The binder, a nanobody, covers a largely helical surface of the molybdopterin synthase sulfur carrier subunit from Gammaproteobacteria. An acidic stretch of helix lies beside a patch of small and hydrophobic residues, with loops at the edge. Every structure and binding outcome here comes from computation, not from experiment.

Target sequence: MEIQFYGVLQEVAGKRSTSFPLEEPTALVEVLERLQEQLPGLAAHMPRLACAIDDEIVPRTHTIEPGATLALLPPVSGG

Starting nanobody: QVQLQESGGGLVQAGGSLRLSCAASGNTDAFKNMGWYRQAPGKEREFVAAILKSGSTYYADSVKGRFTISRDNAKNTVYLQMNSLKPEDTAVYYCASILYAYWGQGTQVTVSS

Computed backbone of the complex, before any changes:
Amino acid sequence: MEIQFYGVLQEVAGKRSTSFPLEEPTALVEVLERLQEQLPGLAAHMPRLACAIDDEIVPRTHTIEPGATLALLPPVSGG
Amino acid sequence: QVQLQESGGGLVQAGGSLRLSCAASGNTDAFKNMGWYRQAPGKEREFVAAILKSGSTYYADSVKGRFTISRDNAKNTVYLQMNSLKPEDTAVYYCASILYAYWGQGTQVTVSS
């Protein structure tokens, strides 16, 4: 799969996207856990992020297919 | 489903100390990576500290050396020890299950000069 970083997350990741291999359908929360292990700086933003698959916001319990593209979106200003 | 309940907030003079607690119950997978965040009036919620499943800890630059995050696994409780408090630390402090994005209700910390 591919993970895309938006806004401030590009600075945290040091890149705009990364390849993230999955062998089987996997819960989004597990993907986020493994990603945070690689990028500990995500802890600063993680509980405020929106997660999108194919331009649709999904809950963290969503199952991701191996070929999917995940977009990580920081919250908009105004909180 | 996870329940997070913060406690230990209050009014303290600058230079003082407080210890916040976050009691967690429910799905234990949600307690792997836990954190503290804070929101001052008119500002966005900001990161304070995190403790990961590994035990590794991370802090915002503004609190390093003054605040310590810790966890008691037997009690499913995360703590934030806040020392050398400053007026700019005044905020509502929130406990969070980082990966699942579950939030507590918040506890007010007010630091007077």

Numbering runs sequentially along each chain rather than following an antibody scheme. At the start, Ile98, Leu99 and Tyr100 in the binder's third binding loop, CDR3, rest on target residues including Val29, Leu32, Ala43 and Met46. Framework residues Tyr37, Phe47 and Trp103 cover the area around target Pro47, while Lys32 in CDR1 pairs with target Glu33. Each step is compared with the baseline, the best design so far.

## Step 1: One mutation in each loop

Asn33 to Thr, Ala50 to Ser and Ile98 to Leu give much lower predicted affinity. The first two residues only graze the target, whereas Ile98 lies against target Ala43 and Met46. Altered branching there may spoil the fit, but the variant has no reliable pose to inspect. The starting design remains the baseline.

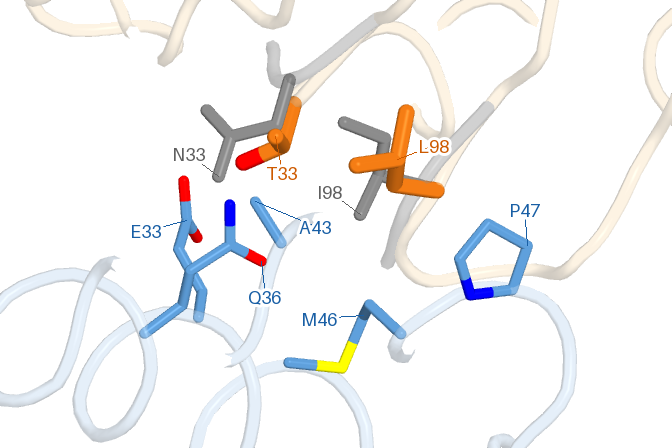
Ile98 to Leu and Asn33 to Thr near target Glu33, Gln36, Ala43 and Met46, with old side chains gray, new ones orange and target residues blue. Throughout, dashed lines are the polar contacts of just the one model drawn; the text follows the consensus of the predictions, so the two can differ.

## Step 2: Positions 53, 56 and 101

Lys53 to Arg, Ser56 to Ala and Ala101 to Gly leave predicted affinity about the same. In CDR2, Arg53 gains a salt bridge to target Glu33, while position 56 still makes no steady contact. Gly101 loosens contact with target Pro47 and Arg60, although binder Ile98 now reaches Pro47. Gains and losses may cancel, and nothing is kept.

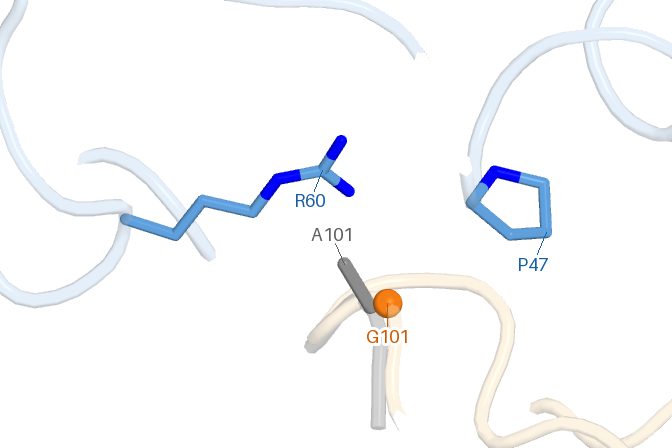
Ala101 to Gly beside target Pro47 and Arg60.

## Step 3: The middle of CDR3

Together, Ser97 to Met, Leu99 to Phe and Tyr100 to Leu are predicted to destabilize the complex greatly, and are dropped. Leu99 normally nestles among target Leu32, Glu33, Gln36 and Met46, and Tyr100 covers target Val29. A rigid ring at 99 might crowd that site, but with no dependable model the cause stays open.

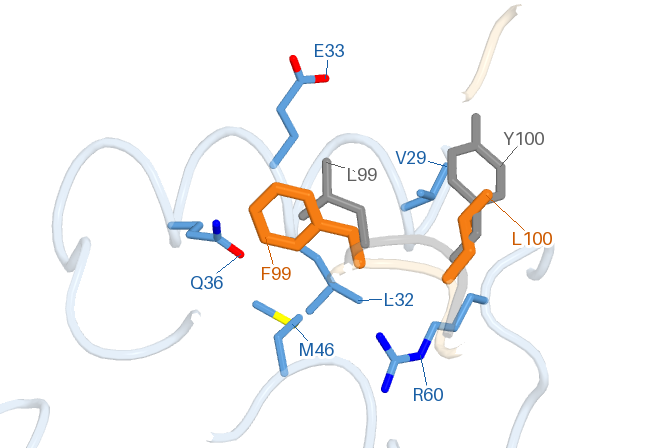
Leu99 to Phe and Tyr100 to Leu, laid onto the baseline pose near target Val29, Leu32 and Met46.

## Step 4: A ring at position 52

With Leu52 to Phe alone, predicted affinity is higher. The CDR2 leucine scarcely reaches target Gln36, whereas phenylalanine lies against Gln36, Pro40 and Ala43. Binder Tyr58 also gains contact with target Gly41. The broad ring probably covers surface that leucine leaves exposed. Phe52 enters the baseline.

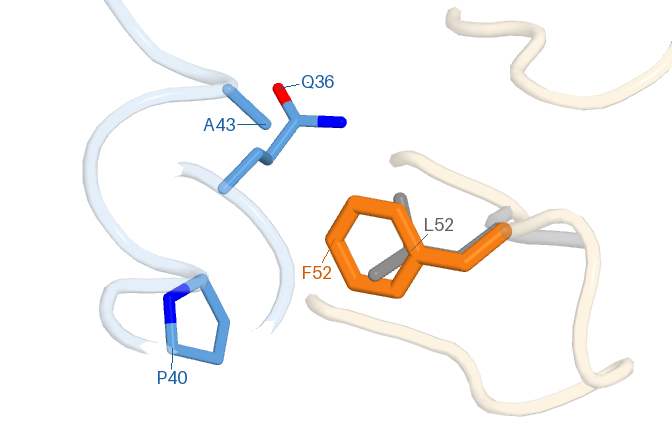
Leu52 to Phe beside target Gln36, Pro40 and Ala43.

## Step 5: Leucines for tyrosines

Predicted affinity is far lower after Tyr58 to Leu and Tyr100 to Leu, so both tyrosines stay. Tyr58 in CDR2 rests on target Pro40 and Gly41, and Tyr100 on target Val29. The variant cannot be placed reliably, suggesting that hydrophobicity alone does not replace at least one of these rings.

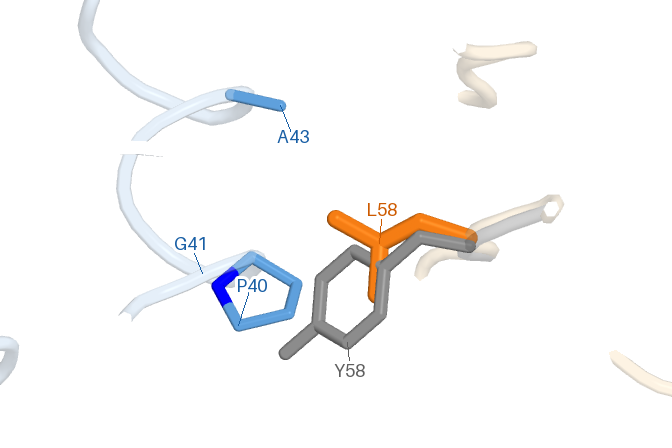
Tyr58 to Leu, overlaid on the baseline pose near target Pro40, Gly41 and Ala43.

## Step 6: Polar residues for tyrosines

Tyr58 to Arg and Tyr100 to His are predicted to destabilize the complex severely. These more polar side chains may be poor partners for target Pro40, Gly41 and Val29. No trustworthy pose emerges, and changing both tyrosines hides which matters more. The baseline holds.

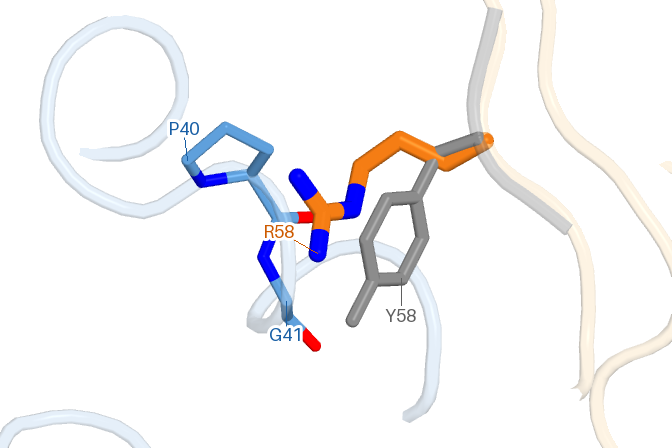
Tyr58 to Arg, placed on the baseline pose beside target Pro40 and Gly41.

## Step 7: Positions 53 and 98

Combining Lys53 to His with Ile98 to Phe makes predicted affinity much lower. In this baseline, Lys53 forms a salt bridge with target Glu33, and Ile98 fits against target Ala43 and Met46. Mostly neutral histidine could lose the bridge, and phenylalanine could be too bulky, but the pose is too uncertain to tell. Neither is kept.

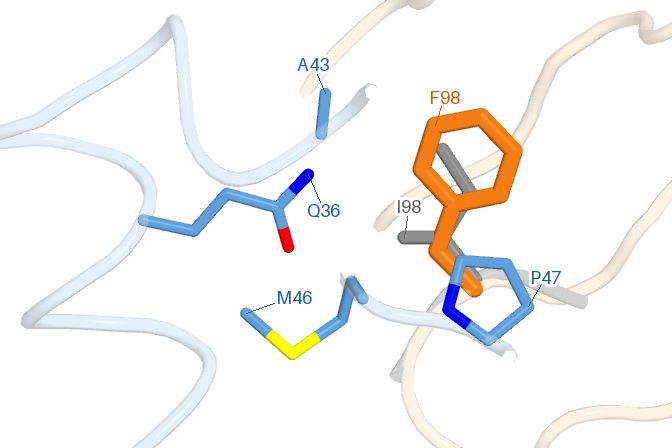
Ile98 to Phe near target Gln36, Ala43, Met46 and Pro47.

## Step 8: Position 28 in CDR1

Thr28 to Ile lowers predicted affinity and is discarded. Neither side chain contacts the target steadily. Nearby, binder Asn33 loses its hydrogen bond to target Glu33, while binder Lys32 gains a salt bridge to it. The loop may shift, but the contacts do not clearly explain the loss.

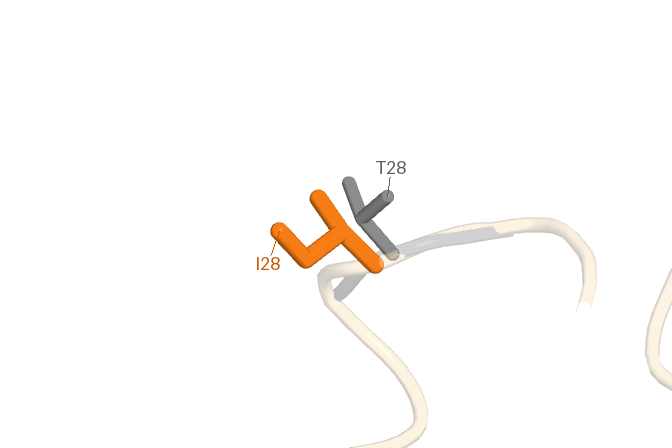
Thr28 to Ile, with no target residue close enough to draw.

## Step 9: Smaller side chains

Phe52 to Leu, Ser56 to Gly and Ala101 to Gly are predicted to destabilize the complex strongly. They remove the ring on target Pro40 and the methyl group on target Pro47, and no convincing pose remains. Leu52 and Gly101 coexist in step 2, so added flexibility from Gly56 may contribute. The baseline is unchanged.

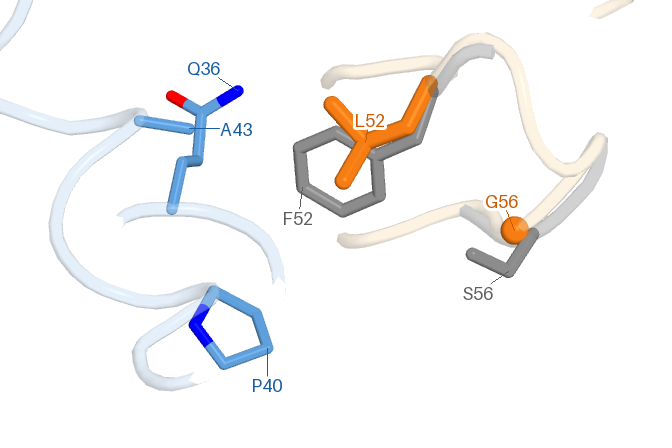
Phe52 to Leu and Ser56 to Gly, superposed on the baseline pose near target Gln36, Pro40 and Ala43.

## Step 10: Arginines and a glycine

Lys32 to Arg, Lys53 to Arg and Ala101 to Gly are predicted to stabilize the complex. Beforehand, Lys32 has no steady contact and Lys53 pairs only with target Glu33. Now both arginines form salt bridges with target Glu30 and Glu33, plausibly because their broad charged ends can span neighboring carboxylates.

Binder Asn33 loses its hydrogen bond, and Gly101 largely gives up target Pro47 and Arg60 as binder Ile98 picks up Pro47. No mutation is isolated, and all three join the baseline.

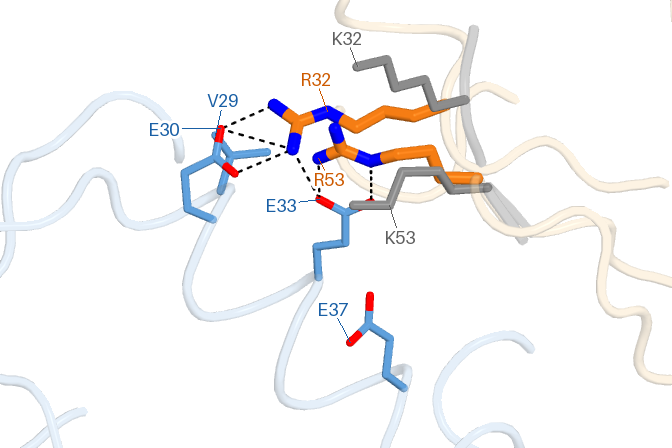
Lys53 to Arg and Lys32 to Arg near target Val29, Glu30, Glu33 and Glu37.

## Step 11: Charge reversal at 53

For Arg53 to Glu, predicted affinity is far lower. The salt bridges to target Glu30 and Glu33 disappear, and a negative charge sits close to Glu33. Attraction has probably become repulsion. Arg53 stays.

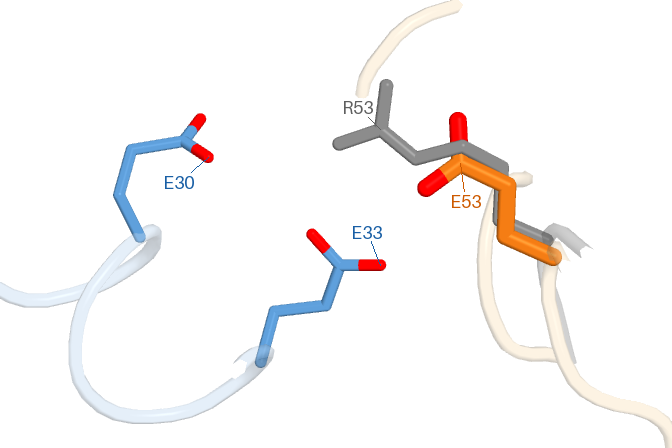
Arg53 to Glu beside target Glu30 and Glu33.

## Step 12: Positions 28, 33 and 53

Thr28 to Ala, Asn33 to Asp and Arg53 to Ser lower predicted affinity sharply and are set aside. Thr28 has no steady contact to lose, but Ser53 removes a partner for target Glu30 and Glu33, and Asp33 adds negative charge nearby. That shift likely suits the acidic helix poorly, although no reliable pose confirms it.

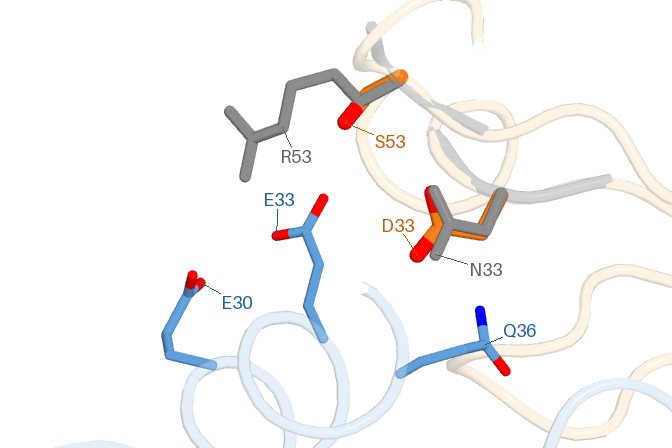
Arg53 to Ser and Asn33 to Asp, laid onto the baseline pose near target Glu30, Glu33 and Gln36.

## Step 13: Position 28 revisited

On the current baseline, Thr28 to Ile leaves predicted affinity essentially unchanged and is not retained. The residue still makes no steady contact, while binder Asn33 gains a hydrogen bond to target Gln36. The contrast with step 8 suggests that a mutation's effect depends on the surrounding sequence.

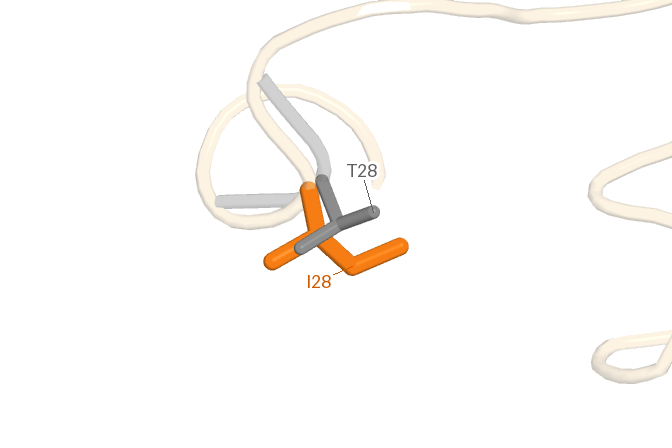
Thr28 to Ile, with no target residue within drawing range.

## Step 14: Positions 29 and 31

Predicted affinity is higher with Asp29 to Arg and Phe31 to Thr in CDR1. Asp29 sits near the like charge of target Glu30, whereas Arg29 forms a salt bridge with it. Binder Asn33 regains its hydrogen bond to target Glu33, and binder Ile98 loses a backbone hydrogen bond to target Arg60. The charge reversal is a plausible cause, though Thr31, without steady contact, could act indirectly. Both are carried forward.

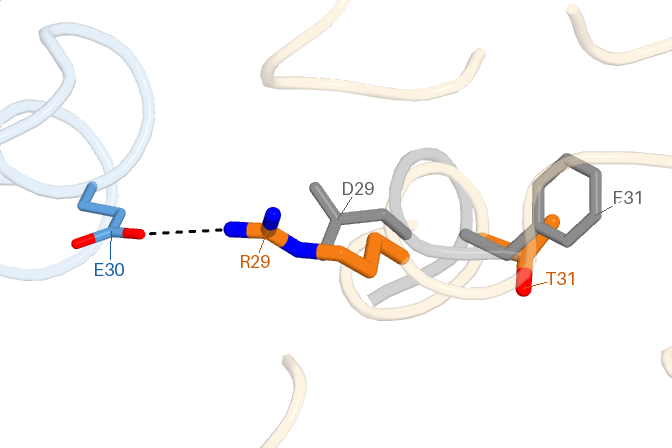
Asp29 to Arg and Phe31 to Thr, shown with target Glu30.

## Step 15: Positions 33, 52 and 58

Asn33 to Tyr, Phe52 to Ile and Tyr58 to Gln are predicted to destabilize the complex greatly. They strip both rings from target Pro40 and put a bulky residue where asparagine bonds to target Glu33. Either change could explain why the variant finds no well-defined placement. None is adopted.

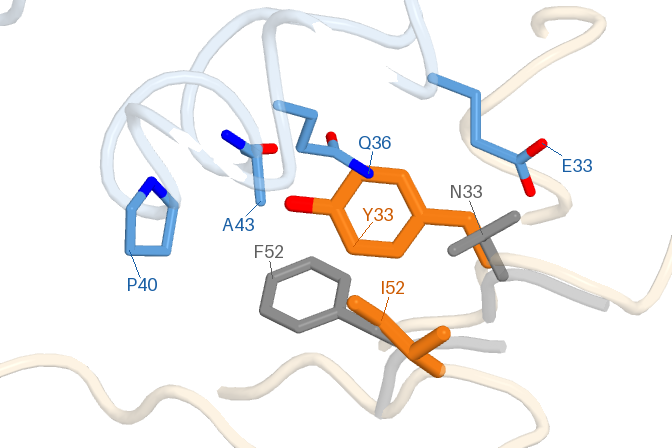
Phe52 to Ile and Asn33 to Tyr, overlaid on the baseline pose near target Glu33, Gln36, Pro40 and Ala43.

## Step 16: Positions 58, 98 and 101

Much lower predicted affinity follows Tyr58 to Lys, Ile98 to Leu and Gly101 to Pro. Lys58 only brushes target Pro40 and Gly41, Leu98 loses target Ala43, and binder Tyr37 loses target Ala44. Pro101 settles against target Pro47 and Arg60, and the Leu98 backbone bonds to Arg60, but these gains apparently do not compensate. The baseline stands.

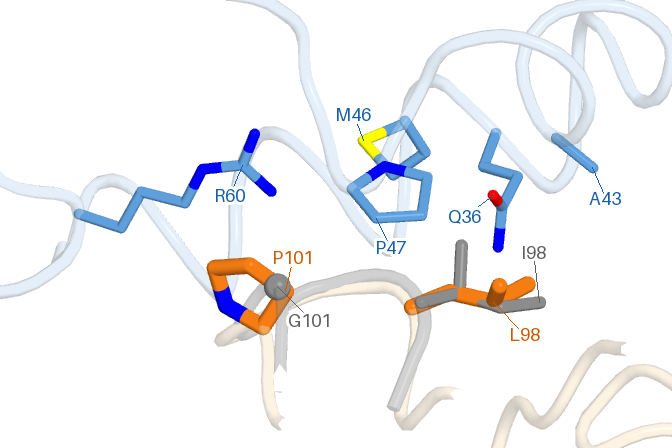
Ile98 to Leu and Gly101 to Pro near target Ala43, Met46, Pro47 and Arg60.

## Step 17: Positions 29, 53 and 99

Arg29 to Gln, Arg53 to Tyr and Leu99 to Ile make little difference to predicted affinity. The replaced arginines' salt bridges vanish, but Tyr53 lies against target Glu33, and binder Arg32 resumes a salt bridge to it. Ile99 keeps leucine's contacts and adds target Gln36, while the binder's Ser54 backbone bonds to target Glu37. These gains may offset the losses. The mutations are not kept.

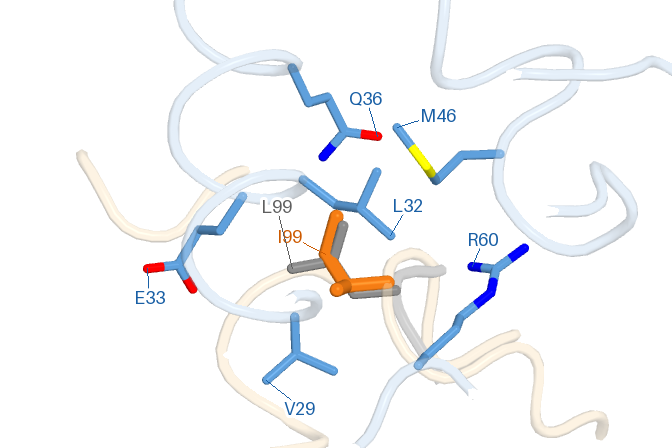
Leu99 to Ile among target Val29, Leu32, Glu33, Gln36, Met46 and Arg60.

## Step 18: Lysine at position 33

Asn33 to Lys is predicted to destabilize the complex severely and is rejected. Lysine trades the hydrogen bond with target Glu33 for one with Gln36 and a salt bridge to Glu37, and binder Arg32 gains salt bridges too. However, binder Phe47 and Phe52 lose target Ala43, and Phe52 also loses target Pro40. The longer side chain may displace aromatic packing worth more than the new charge pairs.

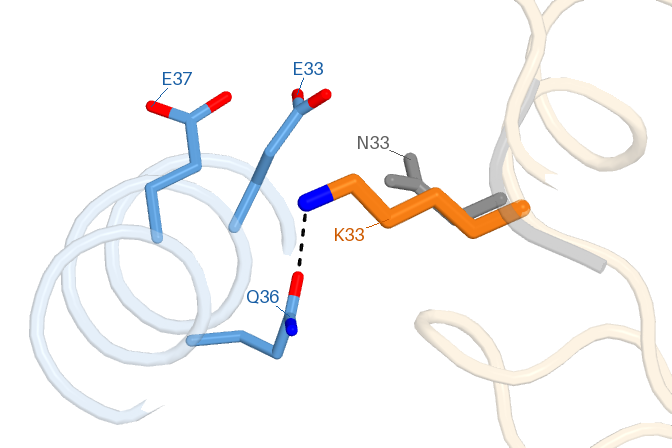
Asn33 to Lys beside target Glu33, Gln36 and Glu37.

## The resulting design

The best design comes from step 14, with far higher predicted affinity than the start. It carries Asp29 to Arg, Phe31 to Thr, Lys32 to Arg, Leu52 to Phe, Lys53 to Arg and Ala101 to Gly, and its interface is modelled with confidence.

Final nanobody: QVQLQESGGGLVQAGGSLRLSCAASGNTRATRNMGWYRQAPGKEREFVAAIFRSGSTYYADSVKGRFTISRDNAKNTVYLQMNSLKPEDTAVYYCASILYGYWGQGTQVTVSS

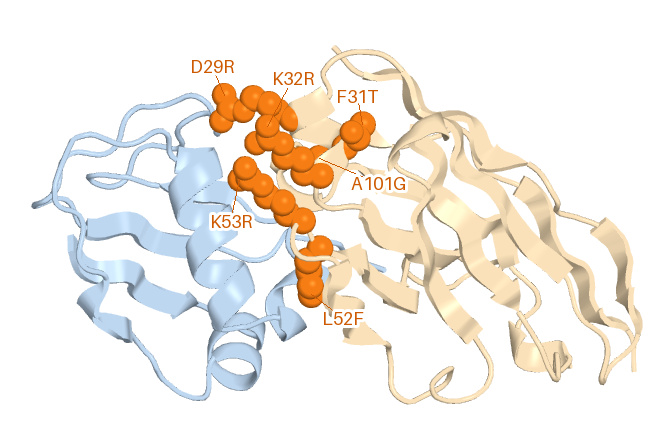
The whole final complex, with the target pale blue, the binder pale orange and side chains that differ from the start as orange spheres.

The predictions favor aromatic cover around target Pro40 and Ala43, supplied by binder Phe52 and Tyr58. Only Phe52 has its benefit isolated, but every variant replacing Tyr58 or Tyr100 fares poorly. The favored design also keeps branched hydrophobic residues at binder positions 98 and 99 against target Met46, Tyr100 on target Val29, and framework Tyr37, Phe47 and Trp103 along the target stretch from Ala43 to Arg48.

Opposite target Glu30 and Glu33, the predictions favor positive charge among binder positions 29, 32 and 53, although not all need be arginine, and a small polar asparagine at binder position 33. They disfavor acidic residues facing this helix, and new salt bridges gained at the expense of aromatic packing.